The target is an acetyltransferase from Chitinophaga: MENQTKKNIVIIGSSGHAMVAADIISLMPEYHIAGFTDASRPPGTLCRGPLAVLGNENDLPQLLQAHHIRGGFIAIGDNWVRSLVAARIKALLPDFHFINAIHPSAILSPSLTIGSGNMIGANAVINAGTRIGNFTIINTSSCIEHDNILEDYASVAPGTITGGNVNIGAFTAVGIGAVIRHRINIGAHTIIGAGSLVLKDIPDYNTWYGSPAKMMGTRKAGDKYL

The starting binder is a nanobody, numbered sequentially along its chain: QVQLVESGGGLVQPGGSLRLSCAASGFPLSNEYMTWVRQAPGKGPEWIAVIVGDDTFYRTDSTKGRFTISRDNAKNTLYLQMTSLKPEDTALYYCAKLEVDENDELIEYRGPGTQVTVSS

Here is the predicted structure of the unmutated complex.
């Protein structure tokens, strides 16, 4: 009878990132995973134990009906691609509920404000006054200090550490183990390389890396970075 | 078989207008990620706009306010309405269907493109 009170949800995507999301969601008592969607894999493809691909995103209206699905989670690591998928689901299903996948070991300030569709990985810490938008990824063992702002579709990879009053613009990806000094503003659509030490503000549409981080180039929306 | 064929390009004077068409076959346009992309000589491709359903999801800043993406699902045709054309708009314009693969990578199925040349 416990399963009758859980909300059925679907995971959008079936990559390795989706398996991480599935593990997180399986630890959350309010949800039951009905399965996955993927455009490139046939229905019935097994992804995690008995859980399989149910169809593609275009099938969502029918899948929601057939499986009594009440919402879902977009498990796509690339920030730009995740935004395209979110836009499509909103167009197909304006009332679709996007859940947050929050690992139970994450330590979140009571004063955190957070939108929907976010992933917060194991052992992540988010401190007082921080604001998190929608569809962000705050990955494993990252530390987000006080009064940060992470805009929609921003991501911080495992082991990222920020100081206080750091702003990270929309679609920006911060690489594994990067360290960002306090009071830094990082623009939108920007890439911070793995292991970088960020000591200066960084504009929109840039790629920076190194210790100390330096400009390595410019980029356009949708440029591949993973 | 996904097929996209662009038309409507040509030579136009600065300040002029053009409407590009992209006829799609082998799949319905409705509910697909569709885009117009341009590529000028010696430059990388630039996404102009992305449409999902009837909503424009993305527009590049360089053409915002001048270019409009739209679709006619009954004709299975995507459009790019271009106004206030500038010499820097000279490029090969193509439409593309976007698909997310099993590795969360974006795959582009494009047409051959139509040339737009803005010159006095």
């Amino acid at each position: 009878m416990e399963n009758q009170t859980k909300k059925n949800i679907v995971i959008i995507g079936s990559s390795g990132h989706a398996m991480v999301a599935a593990d997180i969601i399986s630890l959350m008592p309010e949800y039951h995973i009905a399965g996955f969607t993927d455009a490139s894999r046939p229905p019935g493809t097994l992804c995690r134990g008995p859980l399989a691909v149910l169809g593609n995103e275009n099938d969502l209206p029918q899948l929601l009906q057939a499986h009594h699905i009440r919402g879902g989670f977009i498990a796509i690591g690339d920030n730009w691609v995740r935004s395209l998928v979110a836009a499509r689901i909103k167009a197909l299903l304006p009332d679709f509920h996007f859940i947050n996948a929050i690992h139970p070991s994450a330590i979140l300030s009571p004063s955190l404000t957070i939108g929907s569709g976010n992933m917060i990985g194991a052992n992540a810490v988010i401190n007082a006054g921080t604001r998190i938008g929608n569809f962000t990824i705050i990955n494993t063992s990252s530390c987000i200090e006080h009064d940060n702002i992470l805009e929609d579709y921003a991501s911080v990879a495992p082991g990222t550490i920020t100081g206080g009053n750091v702003n990270i613009g929309a679609f920006t990806a911060v690489g594994i183990g990067a360290v960002i000094r306090h009071r830094i503003n990082i623009g939108a659509h920007t890439i911070i390389g793995a292991g970088s030490l960020v000591l200066k503000d960084i504009p929109d549409y840039n790629t920076w890396y190194g210790s100390p981080a330096k400009m390595m180039g410019t980029r356009k929306a949708g440029d591949k970075y993973l | 078989q996904v097929q996209l064929v662009e038309s409507g390009g040509g030579l136009v004077q600065p300040g002029g207008s053009l409407r590009l068409s992209c006829a799609a076959s082998g799949f319905p346009l409705s509910n697909e990620y569709m885009t117009w992309v341009r590529q000028a000589p010696g430059k990388g491709p630039e996404w102009i706009a992305v449409i999902v359903g009837d909503d424009t999801f993305y527009r590049t800043d360089s053409t915002k306010g001048r270019f409009t993406i739209s679709r006619d699902n009954a004709k299975n045709t995507l459009y790019l309405q271009m106004t206030s054309l500038k010499p820097e708009d000279t490029a090969l314009y193509y439409c593309a269907k976007l698909e997310v693969d099993e590795n969360d990578e974006l795959i582009e199925y494009r047409g051959p493109g139509t040339q737009v040349t803005v010159s006095s």

The site centres on a target helix running through W80, V81, L84, A87 and R88. Beside it lie the target's polar E57 and N58, and loops around S15, S40, I76 and K220. All structures and binding effects here are computed predictions, not experimental findings. Each step edits the incumbent, the best binder so far.

Q: Should I worry about what E32->K/V52->L does to binding?

A: Yes, binding is predicted to worsen sharply. In CDR1, E32 hydrogen-bonds to target N58 and forms a salt bridge with R88, which lysine would probably repel. Leucine also adds bulk in CDR2, against target A87 and R88. No reliable pose emerges, and the starting design stays.

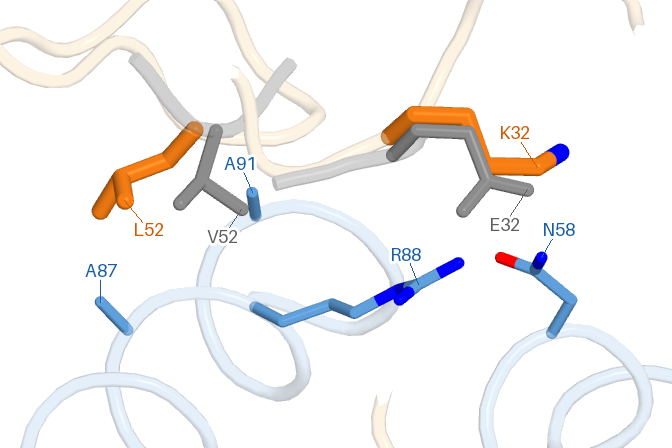
E32->K/V52->L overlaid on the earlier pose near target N58, A87 and R88, with old side chains gray, new ones orange and target residues blue. Only one of the repeated predictions is pictured each time, with dashes for its possible hydrogen bonds; the text goes by what most predictions agree on, which may be fewer bonds.

Q: Does V52->I/F57->H impair binding?

A: No, it improves predicted binding. The larger isoleucine adds target L84 to its contacts, while histidine, also in CDR2, keeps only L84 from phenylalanine's broad patch. Framework E46 gains a salt bridge with target K220, so the benefit may lie in how the whole binder sits. This becomes the incumbent.

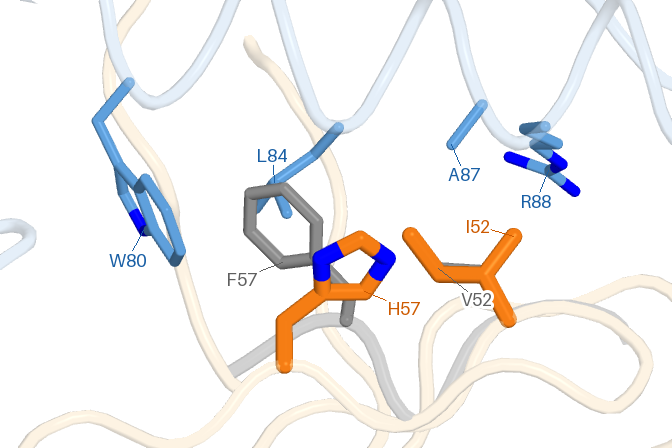
V52->I/F57->H in the new pose, with target W80, L84, A87 and R88.

Q: Evaluate V100->I/E102->A: better binder, worse binder, or equivalent?

A: Worse, by prediction. Locally, both CDR3 edits look helpful: isoleucine reaches target A39, and alanine removes a negative charge near target D38 while its backbone bonds to S40. However, the binder's E32 loses its bond to target N58 and E46 loses its salt bridge, which may outweigh those gains. The incumbent stays.

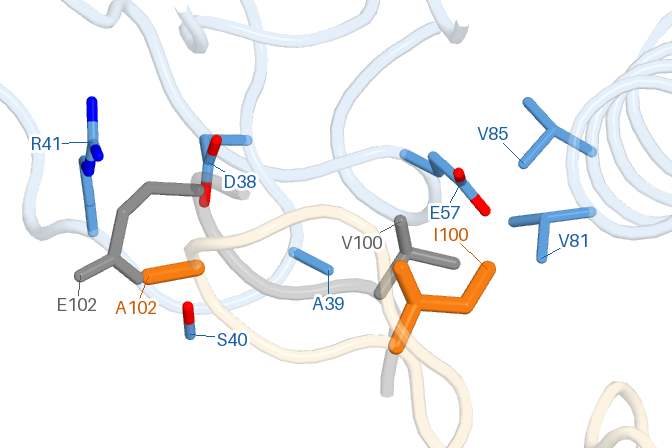
V100->I/E102->A with target D38, A39, S40 and V81.

Q: Is N31->Y/E32->L/D104->L cause for concern?

A: Yes, modelled binding is far worse, with no dependable pose. Leucine can reproduce neither E32's polar contacts nor D104's hydrogen bonds to target S15 and the G77 backbone. N31, whose backbone bonds to target R88, also becomes bulkier. Lost polar pairing is a plausible cause, and the edits are dropped.

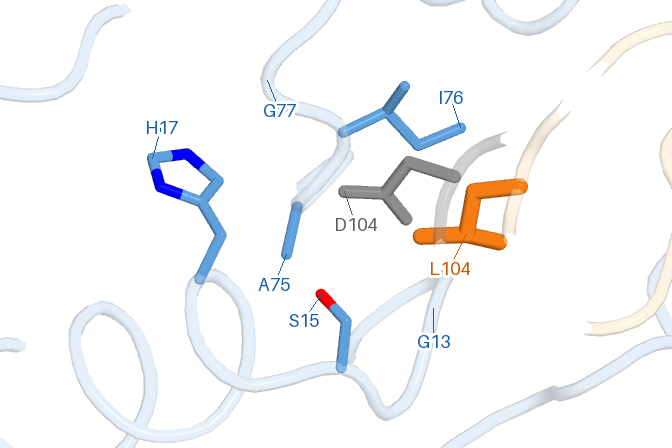
D104->L with target S15, I76 and G77.

Q: Does P28->T/I52->V/H57->P weaken binding?

A: Yes, binding is predicted to weaken. Position 28 makes no lasting contact either way. Valine retains only target R88, and proline touches A87 in place of L84. Both CDR2 positions thus let go of target L84, which may contribute, as may the loss of E32's bond to target N58. The incumbent holds.

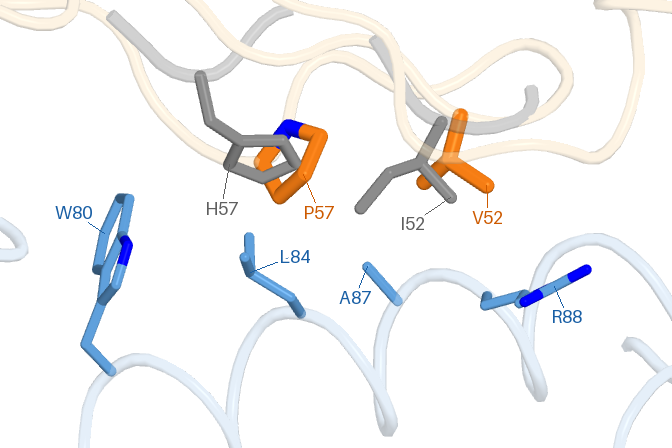
I52->V/H57->P with target W80, L84, A87 and R88.

Q: Is E32->G/Y58->I/D101->E better, worse, or equivalent?

A: Far worse in the model. Glycine has no side chain to pair with target N58 and R88, the likeliest cost. Isoleucine at 58 gains packing against target W80 and L84, and position 101 stays peripheral. The added nonpolar contact does not rescue this step, so nothing is kept.

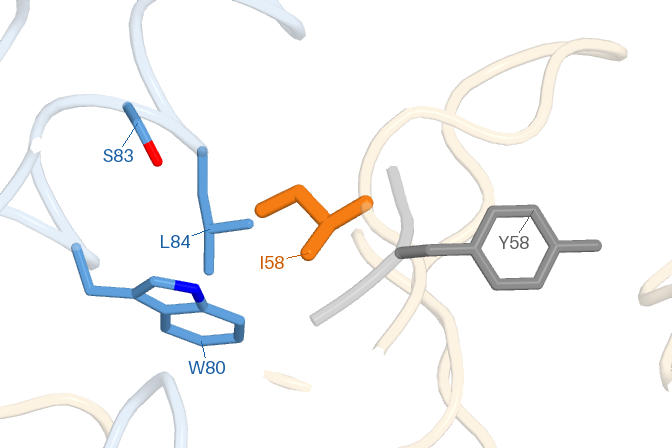
Y58->I in the new pose, with target W80, S83 and L84.

Q: Should I worry about I52->V/D55->S/E102->A?

A: No, it is expected to enhance binding. Alanine removes the acid near target D38, keeps contact with R41 and bonds through its backbone to S40. Valine gives up target L84 and A87, while serine just grazes A87. Relief of repulsion may help, but E102->A also appears in an unsuccessful step, so context seems to matter. All three edits carry forward.

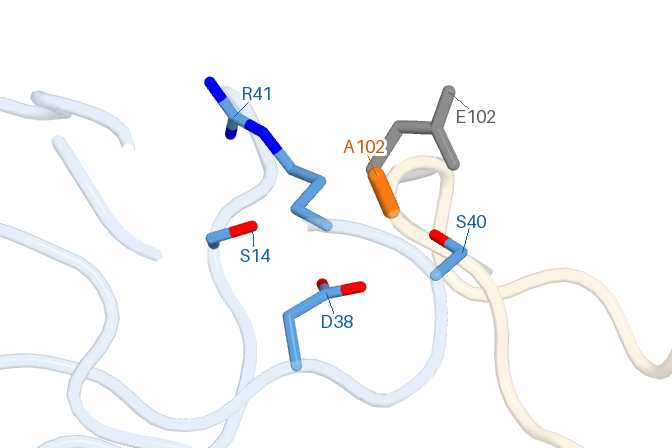
E102->A with target D38, S40 and R41.

Q: Does E32->H/V100->N impair binding?

A: Yes, severely, according to the prediction. Histidine lacks the negative charge that pairs with target R88, and asparagine puts a polar amide where valine meets the target's nonpolar V81. Either could hurt, but there is no trustworthy pose to inspect. The incumbent remains.

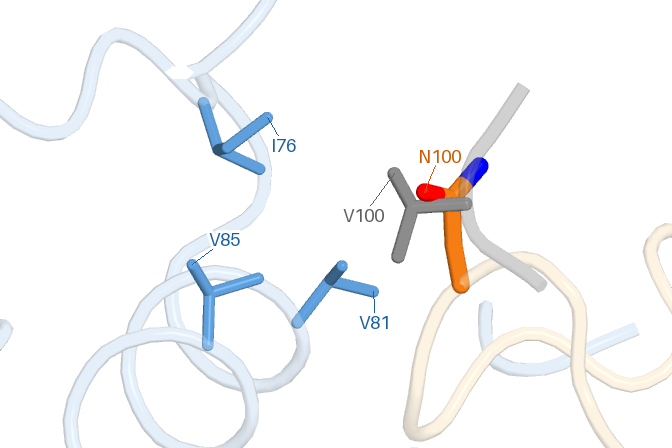
V100->N overlaid on the earlier pose, with target I76, V81 and V85.

Q: Evaluate V100->I/N103->D: better, worse, or equivalent?

A: A better binder, as computed. Isoleucine still rests on target V81, aspartate brushes target S15, and the binder's H57 gains contact with target W80. These small shifts do not clearly explain the gain, and neither edit is tested alone. Both join the incumbent.

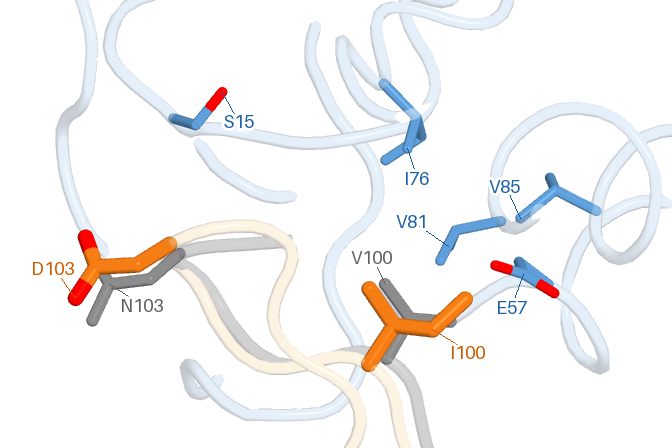
V100->I/N103->D with target S15, I76 and V81.

Q: Is there reason to worry about R59->K/D104->W/L106->V?

A: Yes, predicted binding falls steeply, and no convincing pose is found. The binder's R59 lies against target W80, hydrogen-bonds to the A221 backbone and forms a salt bridge with D223. Lysine keeps the charge but lacks arginine's flat, branched bonding group. Tryptophan removes the acid that bonds to target S15, and valine shortens the reach toward V81. Any of these could matter, and all are discarded.

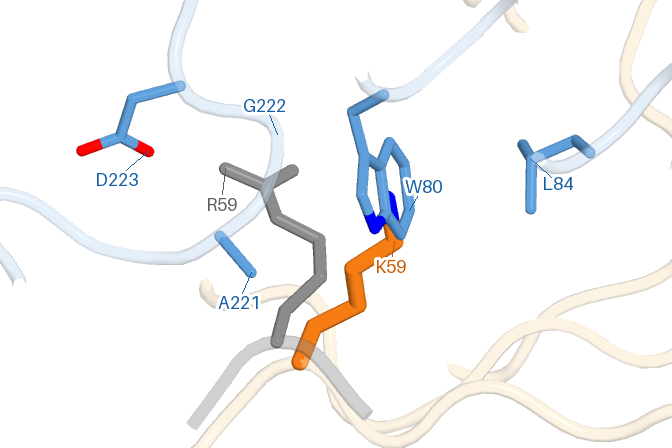
R59->K overlaid on the earlier pose, with target W80, A221 and D223.

Q: Does H57->F/I100->V harm binding?

A: Yes, modelled binding suffers greatly. Valine still meets target V81, while phenylalanine trades target W80 for S83 and A87. Farther away, the binder's E32 and Y33 lose their hydrogen bonds to target N58 and E57, suggesting that these two reversions shift the binder at CDR1's expense. H57 and I100 stay.

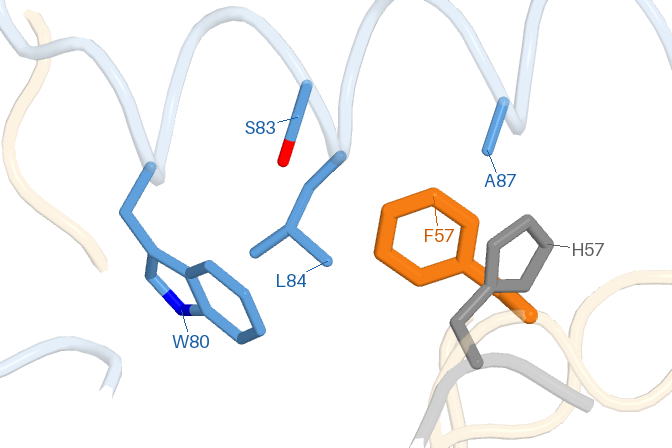
H57->F in the new pose, with target W80, S83, L84 and A87.

Q: Does A102->E/D104->G make a better, worse, or equivalent binder?

A: A worse one, by prediction. Glutamate preserves alanine's contacts with target S40 and R41, whereas glycine loses the hydrogen bond to target S15 and most of the contact with I76. That points toward position 104 without isolating it. Neither edit is kept.

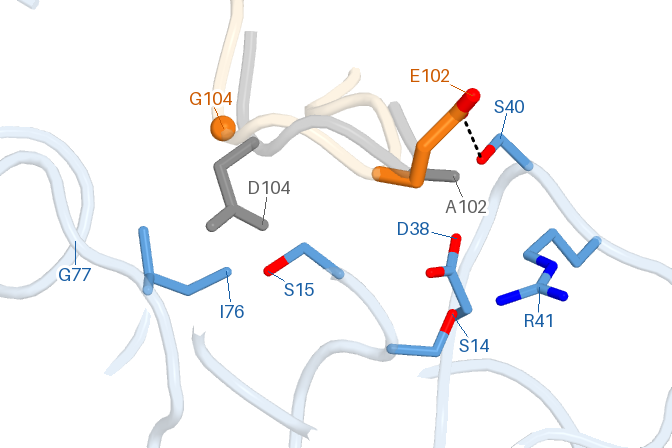
A102->E/D104->G with target S15, S40, R41 and I76.

Q: Should V52->T/D101->S worry me?

A: Yes, binding is expected to be much weaker. Local contacts explain little: threonine meets target R88 as valine does, and position 101 remains marginal. Elsewhere, the binder's E32 loses both its hydrogen bond and its salt bridge, and N31 leaves target L92, so the damage may be indirect. The incumbent stands.

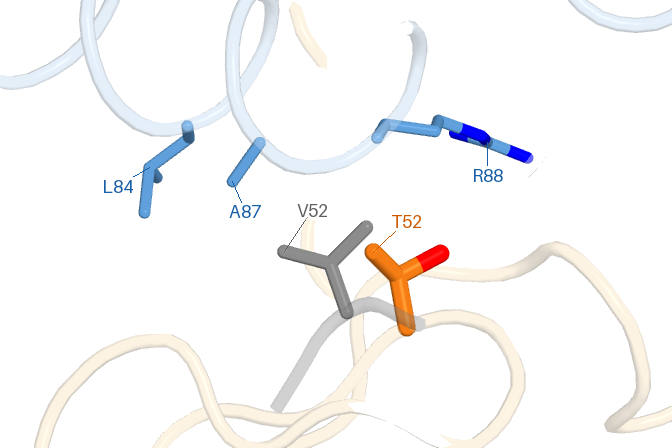
V52->T with target L84, A87 and R88.

Q: Does Y33->H/V52->F/D103->K impair binding?

A: Yes, computed binding is heavily impaired. The binder's Y33 bonds to target E57 while lying against L84, V85 and R88, a span histidine may be too short to cover. Phenylalanine could crowd target R88, and lysine reverses a charge near S15. Without a reliable pose these remain guesses, and the edits are rejected.

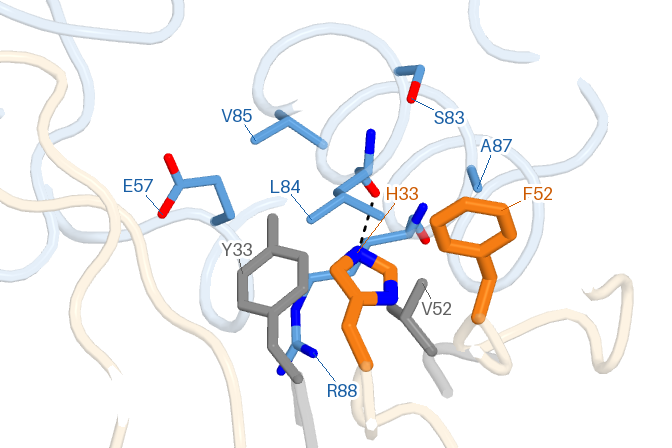
Y33->H/V52->F with target E57, L84, V85 and R88.

Q: Evaluate H57->E/A102->E: better, worse, or equivalent?

A: Far worse, as modelled. Glutamate at 57 leaves target W80 and L84 for A87, consistent with a charge fitting that nonpolar patch poorly. Position 102 loses its backbone bond to target S40, and the binder's E32 and R59 each lose a hydrogen bond too. The incumbent is unchanged.

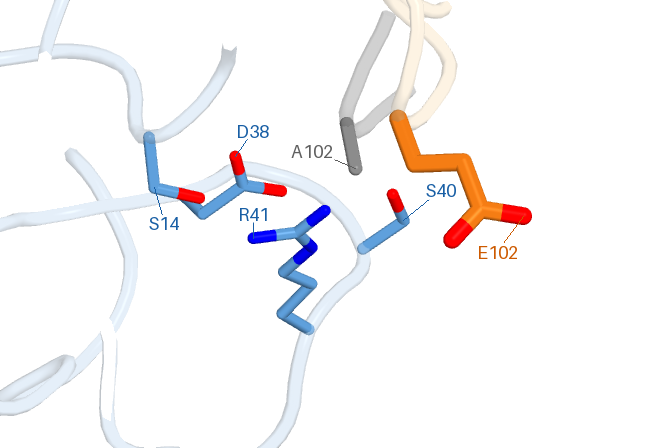
A102->E with target D38, S40 and R41.

Q: Should I be concerned about E32->K/S55->T/I100->F?

A: Yes, binding is predicted to drop sharply, with no credible pose. Lysine again places a positive charge by target R88. Phenylalanine may be too large beside target V81, while threonine alters only a glancing contact with A87. None of the edits is retained.

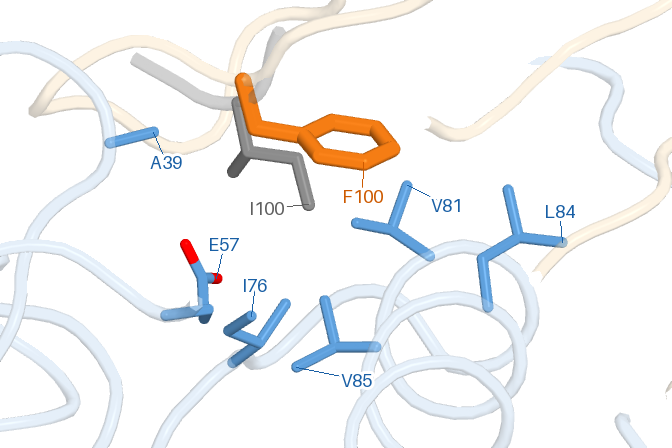
I100->F overlaid on the earlier pose, with target A39, I76, V81 and V85.

The best design overall carries D55->S/F57->H/V100->I/E102->A/N103->D and is predicted to bind far better than the start, with a confidently modelled interface: QVQLVESGGGLVQPGGSLRLSCAASGFPLSNEYMTWVRQAPGKGPEWIAVIVGDSTHYRTDSTKGRFTISRDNAKNTLYLQMTSLKPEDTALYYCAKLEIDADDELIEYRGPGTQVTVSS

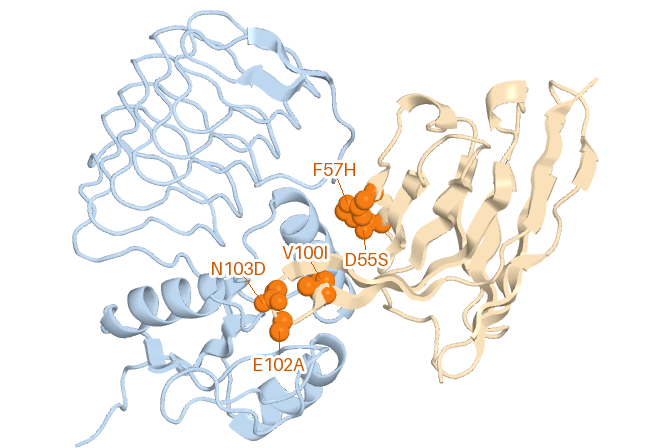
The final complex, with the target pale blue, the binder pale orange and side chains that differ from the start as orange spheres.

The predictions favor a binder that covers the target's central helix and secures its edges with polar contacts. In CDR1, that means an acid at 32 for target N58 and R88, and tyrosine at 33 to reach target E57 while covering the helix. In CDR2, they favor a compact nonpolar residue at 52, histidine at 57 joining W47 and V50 around target W80, and arginine at 59 for target A221 and D223.

In CDR3, they favor aliphatic side chains at 100 and 106 against target V81, alanine at 102 beside target S40, and aspartate at 104 for target S15. The binder's acids at 46 and 105 pair with target K220 and K224.

Every step combines edits, so these preferences are inferences. The predictions argue against replacing the binder's E32 or D104, putting an acid at 57, or gaining local packing at the cost of CDR1's hydrogen bonds.